Nanobody swaps against a bS18-alanine N-acetyltransferase

The surface this nanobody covers is a patch of strands, loops and helix edges, mixing aromatic and charged side chains, on the [ribosomal protein bS18]-alanine N-acetyltransferase from Bacillota. Nothing here was measured: all structures and binding effects are computational predictions.

Target sequence: MLLQDLDQVLQVERRAFTAPWSRAAFLGELVENKLARYVVAELDGRVVGYGGLWLILDEGHVTNIAVDPDYRGRKLGDKLLRTLMSLCAANGGRKMTLEVRVSNTVAQNLYRKYGFERVGLRKGYYTDNKEDAIIMWVDLPPMDRVTAGGELI

Starting nanobody: QVQLQESGGGLVQAGGSLRLSCAASGRTSSLLAMGWFRQAPGKEREFVAAIFLKVGYTNYADSVKGRFTISRDNAKNTVYLQMNSLKPEDTAVYYCAAKEGAVRAPEYDYWGQGTQVTVSS

The two are predicted to dock like this:
Amino acid sequence: MLLQDLDQVLQVERRAFTAPWSRAAFLGELVENKLARYVVAELDGRVVGYGGLWLILDEGHVTNIAVDPDYRGRKLGDKLLRTLMSLCAANGGRKMTLEVRVSNTVAQNLYRKYGFERVGLRKGYYTDNKEDAIIMWVDLPPMDRVTAGGELI
Amino acid sequence: QVQLQESGGGLVQAGGSLRLSCAASGRTSSLLAMGWFRQAPGKEREFVAAIFLKVGYTNYADSVKGRFTISRDNAKNTVYLQMNSLKPEDTAVYYCAAKEGAVRAPEYDYWGQGTQVTVSS
């Protein structure tokens, strides 16, 4: 994700979420937060999704995965997750974590497909409706073991 | 499930120094970052400084760079804000905040009650 992508990223954000991040919040993540890594999904030169994480020691902490509602059902969320997992592993990450709404069974199923497991719950975590968050973790094998074992990239 | 307690606010003359403390209690092992925000009367709350607790990486608002220093004592679950060369425009209620999960990265999850800092000319 580059600064020049930001207008299109904001358009995806406003379409995907009822409480979207501000332009200033994205600028802080892109310019000031050296732990942050963000990627975009492009289709025909258009930004149609994005994802990001914070890399803290050997841990990737997912900040968001978002897809434009008009482009759902094309496995763009799947591609974004795989890209973030590869980026985390390539930067010395050995595990990843995320939070997901208890009601978001589609996202939970995607995360389980890639080996994420539920390890806990944060009650009332989401401020908009006080929904609980499921905490999920996955272990990432070292890159040399991934090529030998045929495991996640 | 995390409680934040600020201390160290008060009245100080312009050019003076003050040190704020914020002690975290409860389920603190999952905290990723702690920071300081401030709100002057009639103004919106603004970011001051933050520290990522496990790696020590710091971030500052432009208005305080070179004057304020955030630091941590992980053994005490405490962060400090050393405020030097204080100006009347630094007068505000200072809030400690903490971030537990990276989801909704720009929003902090826990907040203290605030401590008043008043800088007289």

Numbering is sequential along each chain and follows no antibody scheme. At the start, the binder's CDR1 and CDR2 lie over target Leu35, Trp54, Ile56 and Leu57, while CDR3 spans target Trp21, His61, Thr63 and Tyr125. Every swap is in the binder, and each trial is compared with the baseline, the best design so far.

The first trial, Lys99Arg/Arg104Phe, underperforms badly in silico. In the starting CDR3, Lys99 rests against target Trp54 and Arg104 only grazes target Trp21 and Thr63. The variant has no reliable pose, so its contacts cannot explain the loss.

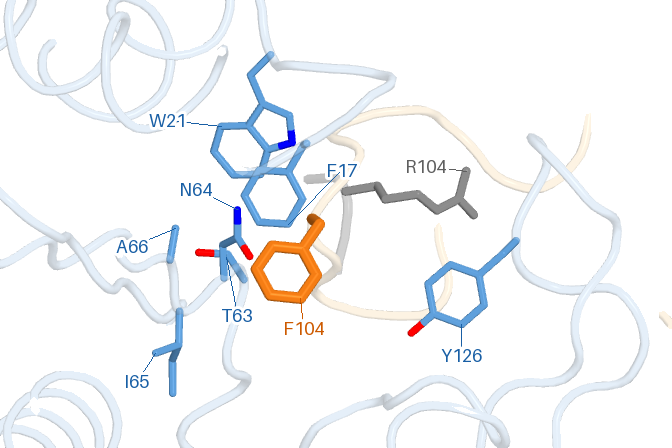
Arg104Phe laid onto the baseline pose near target Phe17, Trp21 and Thr63, with the old side chain gray, the new one orange and target residues blue. Each close-up shows one of several predicted models, with close polar atoms joined by dashes; a bond that most other predictions lack is treated as absent in the text.

With Val55Met/Arg104Met, the modelled interface deteriorates sharply. Val55 in CDR2 had touched target Leu57, but neither methionine can be placed with confidence. Removing the charge at 104 is one possible cause, though the swaps are not separated.

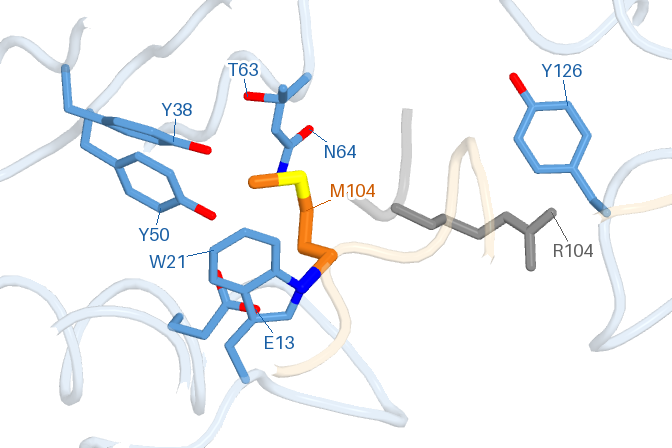
Arg104Met with target Glu13, Trp21 and Thr63.

Ser30Trp/Gly101Tyr is predicted to destabilize the complex severely. Ser30 in CDR1 had brushed target Arg122, and Gly101 in CDR3 had hydrogen-bonded through its backbone to target Tyr125. Large rings may not fit here, but no dependable pose emerges to confirm that.

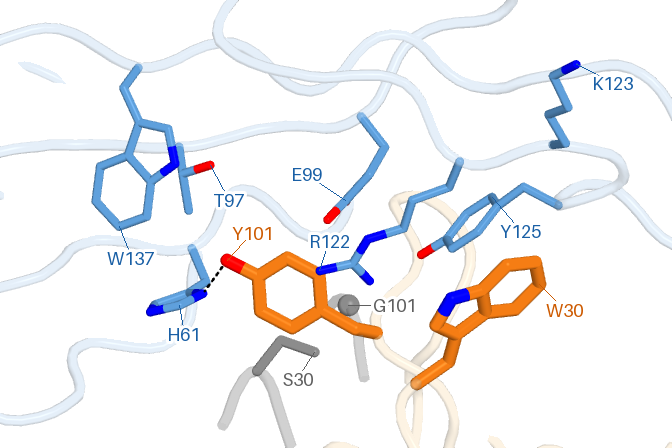
Gly101Tyr and Ser30Trp with target Glu99, Arg122 and Tyr125.

Arg104Val/Ala105Leu underperforms by a wide margin in silico, and its pose is unresolved. Ala105 had nestled among target Trp21, Trp54 and Thr63, where leucine may be too bulky, although the arginine is lost too.

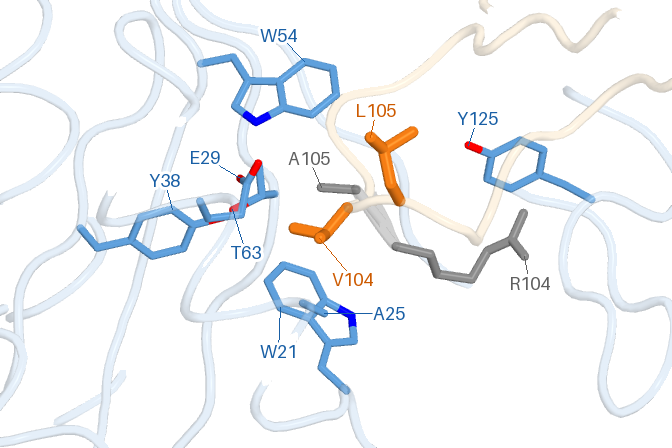
Arg104Val and Ala105Leu laid onto the baseline pose near target Trp21, Trp54 and Thr63.

Under Lys54Arg/Pro106Phe, the modelled interface improves. In CDR2, Arg54 keeps the lysine's salt bridge to target Glu59 but not its contact with Ile56. In CDR3, Pro106 had touched target Trp21 and Ala25, whereas Phe106 lies along Ala25, Gly28 and Glu29. The small alanine and glycine plausibly leave room for a flat ring, though either swap could account for the gain. Both enter the baseline.

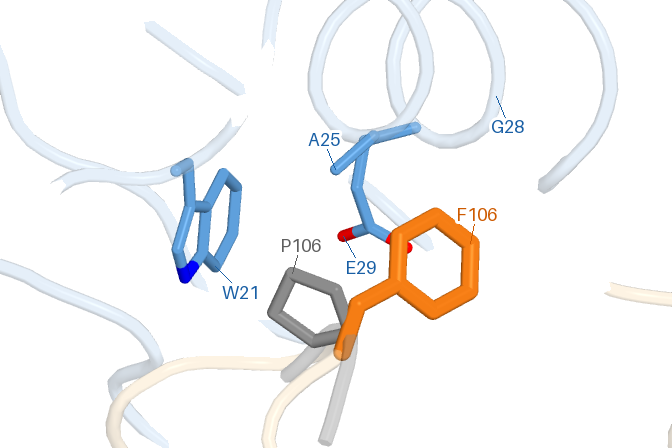
Pro106Phe with target Trp21, Ala25, Gly28 and Glu29.

Arg54Ser/Phe106Gly is predicted to destabilize the complex greatly. Ser54 loses the bridge to target Glu59 and only skims Ile56 and Leu57. Gly106 gives up the ring's contacts, leaving a faint touch on target Trp54. The charge pair, the nonpolar cover or both appear to matter.

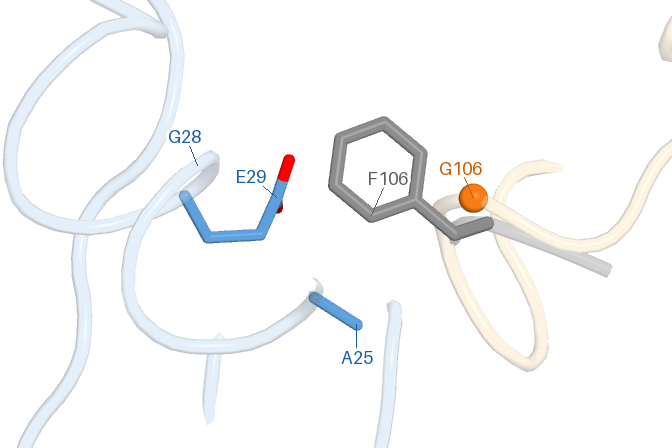
Phe106Gly with target Ala25, Gly28 and Glu29.

The next trial, Val103Ile/Glu107Lys in CDR3, underperforms in silico. Ile103 meets target Glu99 and Tyr125 just as valine did, and position 107 stays marginal, near target Ala19. Binder Arg104 gains a backbone hydrogen bond to target Trp21, but Gly101 loses its bond to Tyr125, possibly a poor exchange.

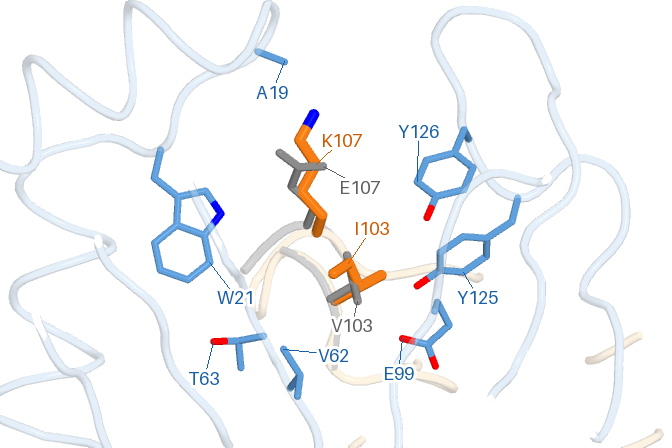
Val103Ile and Glu107Lys with target Ala19, Glu99 and Tyr125.

Ala33Val/Gly101Ser outperforms the baseline in silico. Ala33 in CDR1 had no steady contact, whereas valine reaches target Trp54. Ser101 hydrogen-bonds to target Tyr125, as the glycine backbone did. Binder Leu32 also gains contact with target Ile56, and Phe106 with Trp21. These modest enlargements seem to tighten the fit, and both are carried forward.

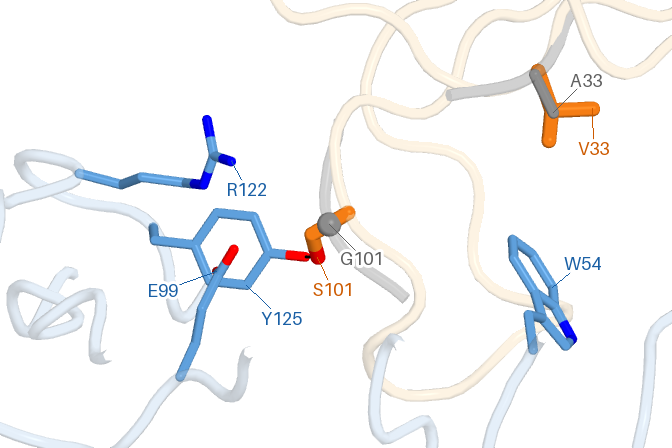
Gly101Ser and Ala33Val with target Trp54, Glu99 and Tyr125.

The modelled interface deteriorates markedly with Ser101Gly/Ala102Pro. The bond from 101 to target Tyr125 disappears. Ala102 had sat against target Trp54, His61 and Thr63, while proline keeps His61 and shifts toward Thr97, Leu98 and Glu99. Binder Ala105 also leaves target Thr63. Earlier baselines tolerated Gly101, so proline's rigid backbone is the likelier cause.

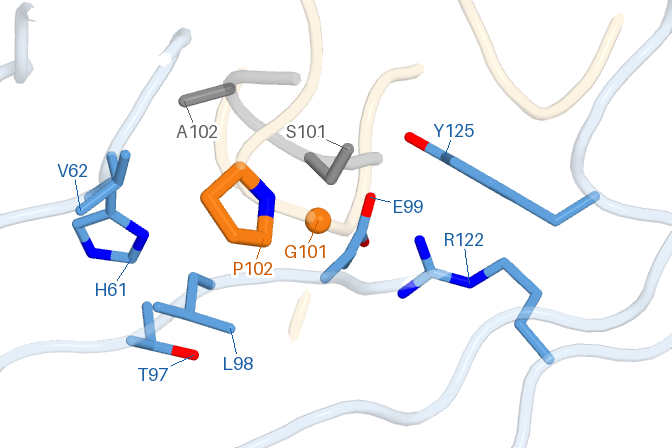
Ala102Pro and Ser101Gly with target His61, Thr97, Glu99 and Tyr125.

Phe52Tyr/Ala105Phe is predicted to destabilize the complex. In CDR2, Tyr52 hydrogen-bonds to target Asn33 and keeps Leu35 and Trp54, but loses Ile56. Phe105 retains the alanine's contacts with target Trp21, Glu29 and Trp54, and trades Thr63 for Ala25. The new interactions apparently do not repay those lost on the target's strands.

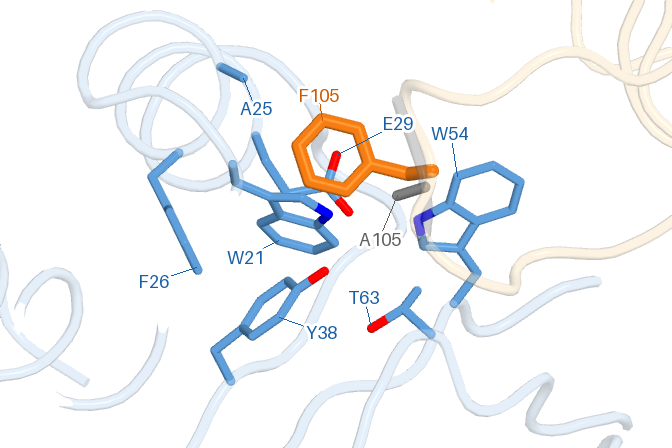
Ala105Phe with target Trp21, Ala25, Trp54 and Thr63.

Lys99Phe/Ala105Leu falls far below the baseline in silico. Both original residues touched target Trp54, and the variant cannot be placed reliably. Crowding around that ring is conceivable, but there are no contacts to show it.

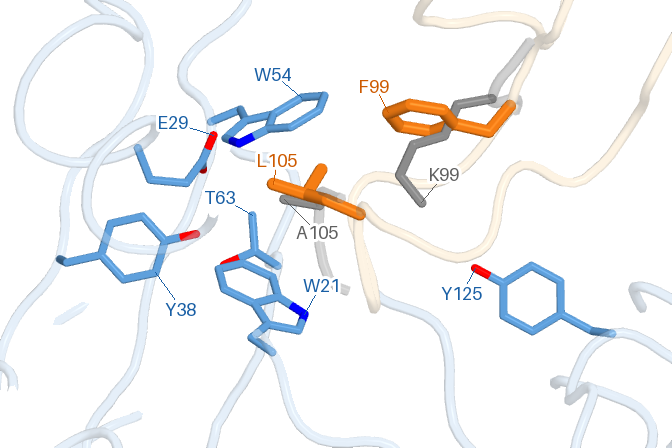
Ala105Leu and Lys99Phe with target Trp21, Trp54 and Thr63.

With Ser30Leu/Arg104Glu, the modelled interface deteriorates. In this baseline, Arg104 forms a salt bridge with target Glu13, lies against Phe17 and Trp21, and hydrogen-bonds to the backbone of Ala19. Glutamate loses all of this, keeping only a backbone-to-backbone bond with target Thr63, and its charge is probably ill suited to Glu13. Leu30 merely grazes target Arg122. Elsewhere, binder Ser101 gains packing against target Tyr125 and Phe106 leaves Trp21.

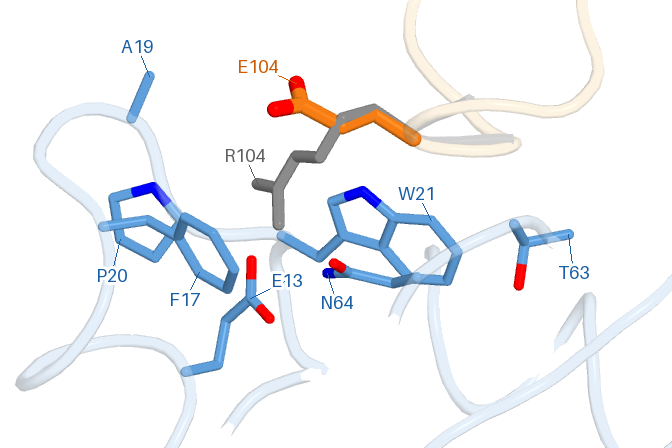
Arg104Glu with target Glu13, Phe17, Ala19 and Trp21.

Asn59Ser/Ala105Tyr is predicted to destabilize the complex substantially. Position 59 in CDR2 makes only glancing contact, near target Glu32, before and after. Tyr105 keeps target Trp21, Glu29 and Trp54 but loses Thr63, while binder Arg104 loses both Phe17 and its backbone bond to Thr63. The ring may be levering the loop out of its seat.

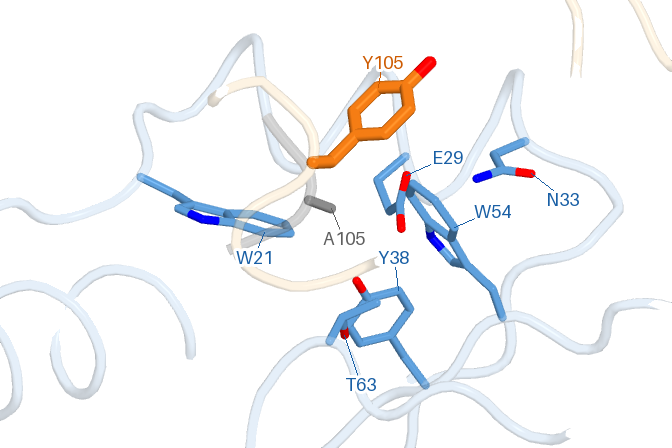
Ala105Tyr with target Trp21, Glu29, Trp54 and Thr63.

Tyr57Gln/Val103Tyr outperforms the baseline in silico. Gln57 in CDR2 stays against target Lys34 and Leu35 but drops the tyrosine's hydrogen bonds to the backbone of Glu32 and Lys34. Valine at 103 had touched target Glu99 and Tyr125, whereas tyrosine meets Tyr125 and Tyr126. Binder Ala105 loses target Thr63, and Phe106 loses Trp21. The aromatic contact is a plausible source of the gain, though it is not tested alone. Both swaps join the baseline.

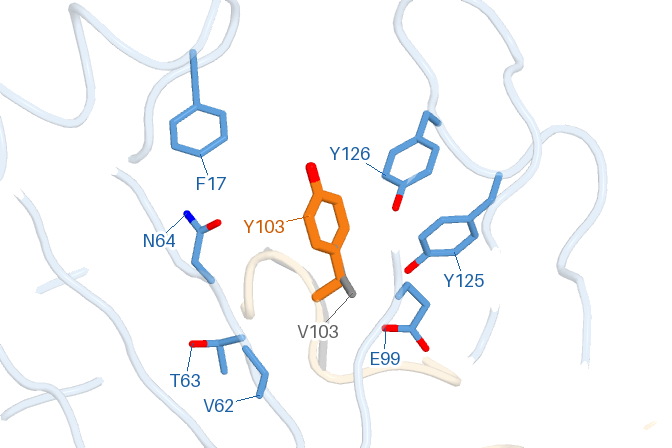
Val103Tyr with target Glu99, Tyr125 and Tyr126.

Ala102Pro/Tyr103Pro underperforms heavily in silico. Pro102 keeps the alanine's contacts with target Trp54, His61 and Thr63, but Pro103 loses Tyr126 and only skims Tyr125 and nearby residues. Binder Arg104 loses its backbone bond to target Thr63, and Phe106 leaves Ala25. Consecutive prolines probably distort the loop, besides removing the aromatic ring.

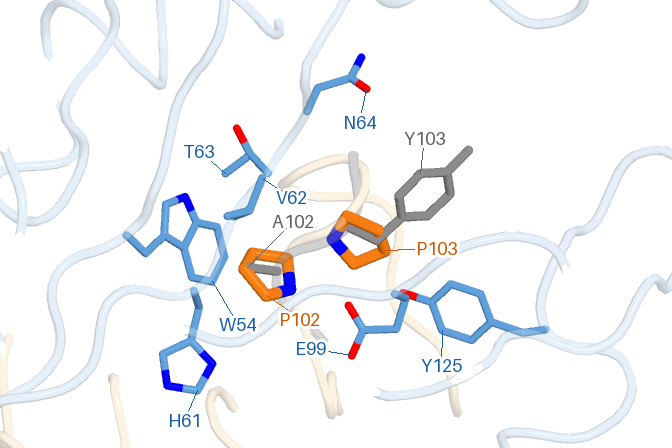
Ala102Pro and Tyr103Pro with target Trp54, His61, Thr63 and Tyr125.

For Ser101Asp/Arg104Ile, the modelled interface deteriorates drastically, leaving no trustworthy pose. Ser101 had been hydrogen-bonded to target Glu99 and Tyr125, so aspartate could bring like charges together. Isoleucine, for its part, cannot reproduce the arginine's salt bridge to target Glu13.

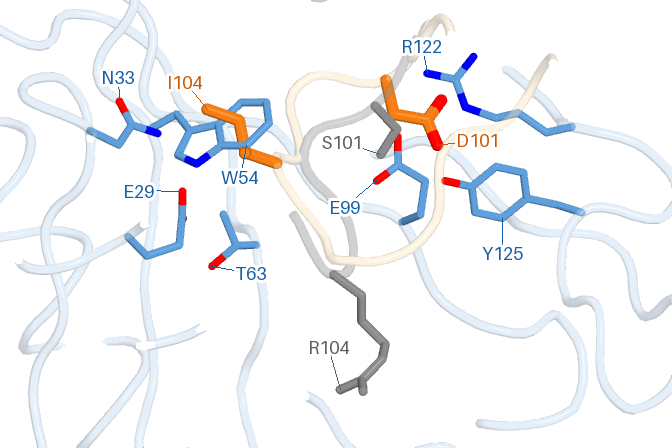
Arg104Ile and Ser101Asp laid onto the baseline pose near target Thr63, Glu99 and Tyr125.

The best design overall carries Ala33Val/Lys54Arg/Tyr57Gln/Gly101Ser/Val103Tyr/Pro106Phe. It far outperforms the starting nanobody in silico, and its interface is predicted with confidence.

Final nanobody: QVQLQESGGGLVQAGGSLRLSCAASGRTSSLLVMGWFRQAPGKEREFVAAIFLRVGQTNYADSVKGRFTISRDNAKNTVYLQMNSLKPEDTAVYYCAAKESAYRAFEYDYWGQGTQVTVSS

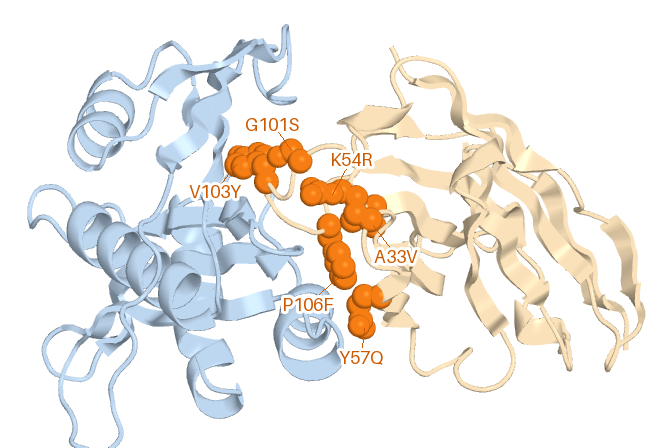
The whole final complex, with the target pale blue, the binder pale orange and side chains that differ from the start as orange spheres.

Because the swaps came in pairs, preferences at single positions are inferences. The predictions favor nonpolar cover of target Leu35, Trp54, Ile56 and Leu57, shared among binder Leu32, Val33, Phe52 and Val55. They also favor complementary charges: binder Arg54 with target Glu59, Glu100 with target Arg122, and Arg104 with target Glu13, beside Phe17 and Trp21. In the framework, binder Lys65 pairs with target Glu32, while Asp62 puts a like charge nearby, and no trial tests either.

In CDR3, the favored pattern is a small hydrogen-bonding residue at 101 facing target Glu99 and Tyr125, alanine at 102 and 105 beside target Trp54, and aromatic rings at 103 against target Tyr125 and Tyr126 and at 106 over Ala25. The predictions argue against replacing Arg104 or Lys99, enlarging Ala105, putting proline at 102 or 103, placing a bulky or acidic residue at 101, or shortening 54 and 106 together.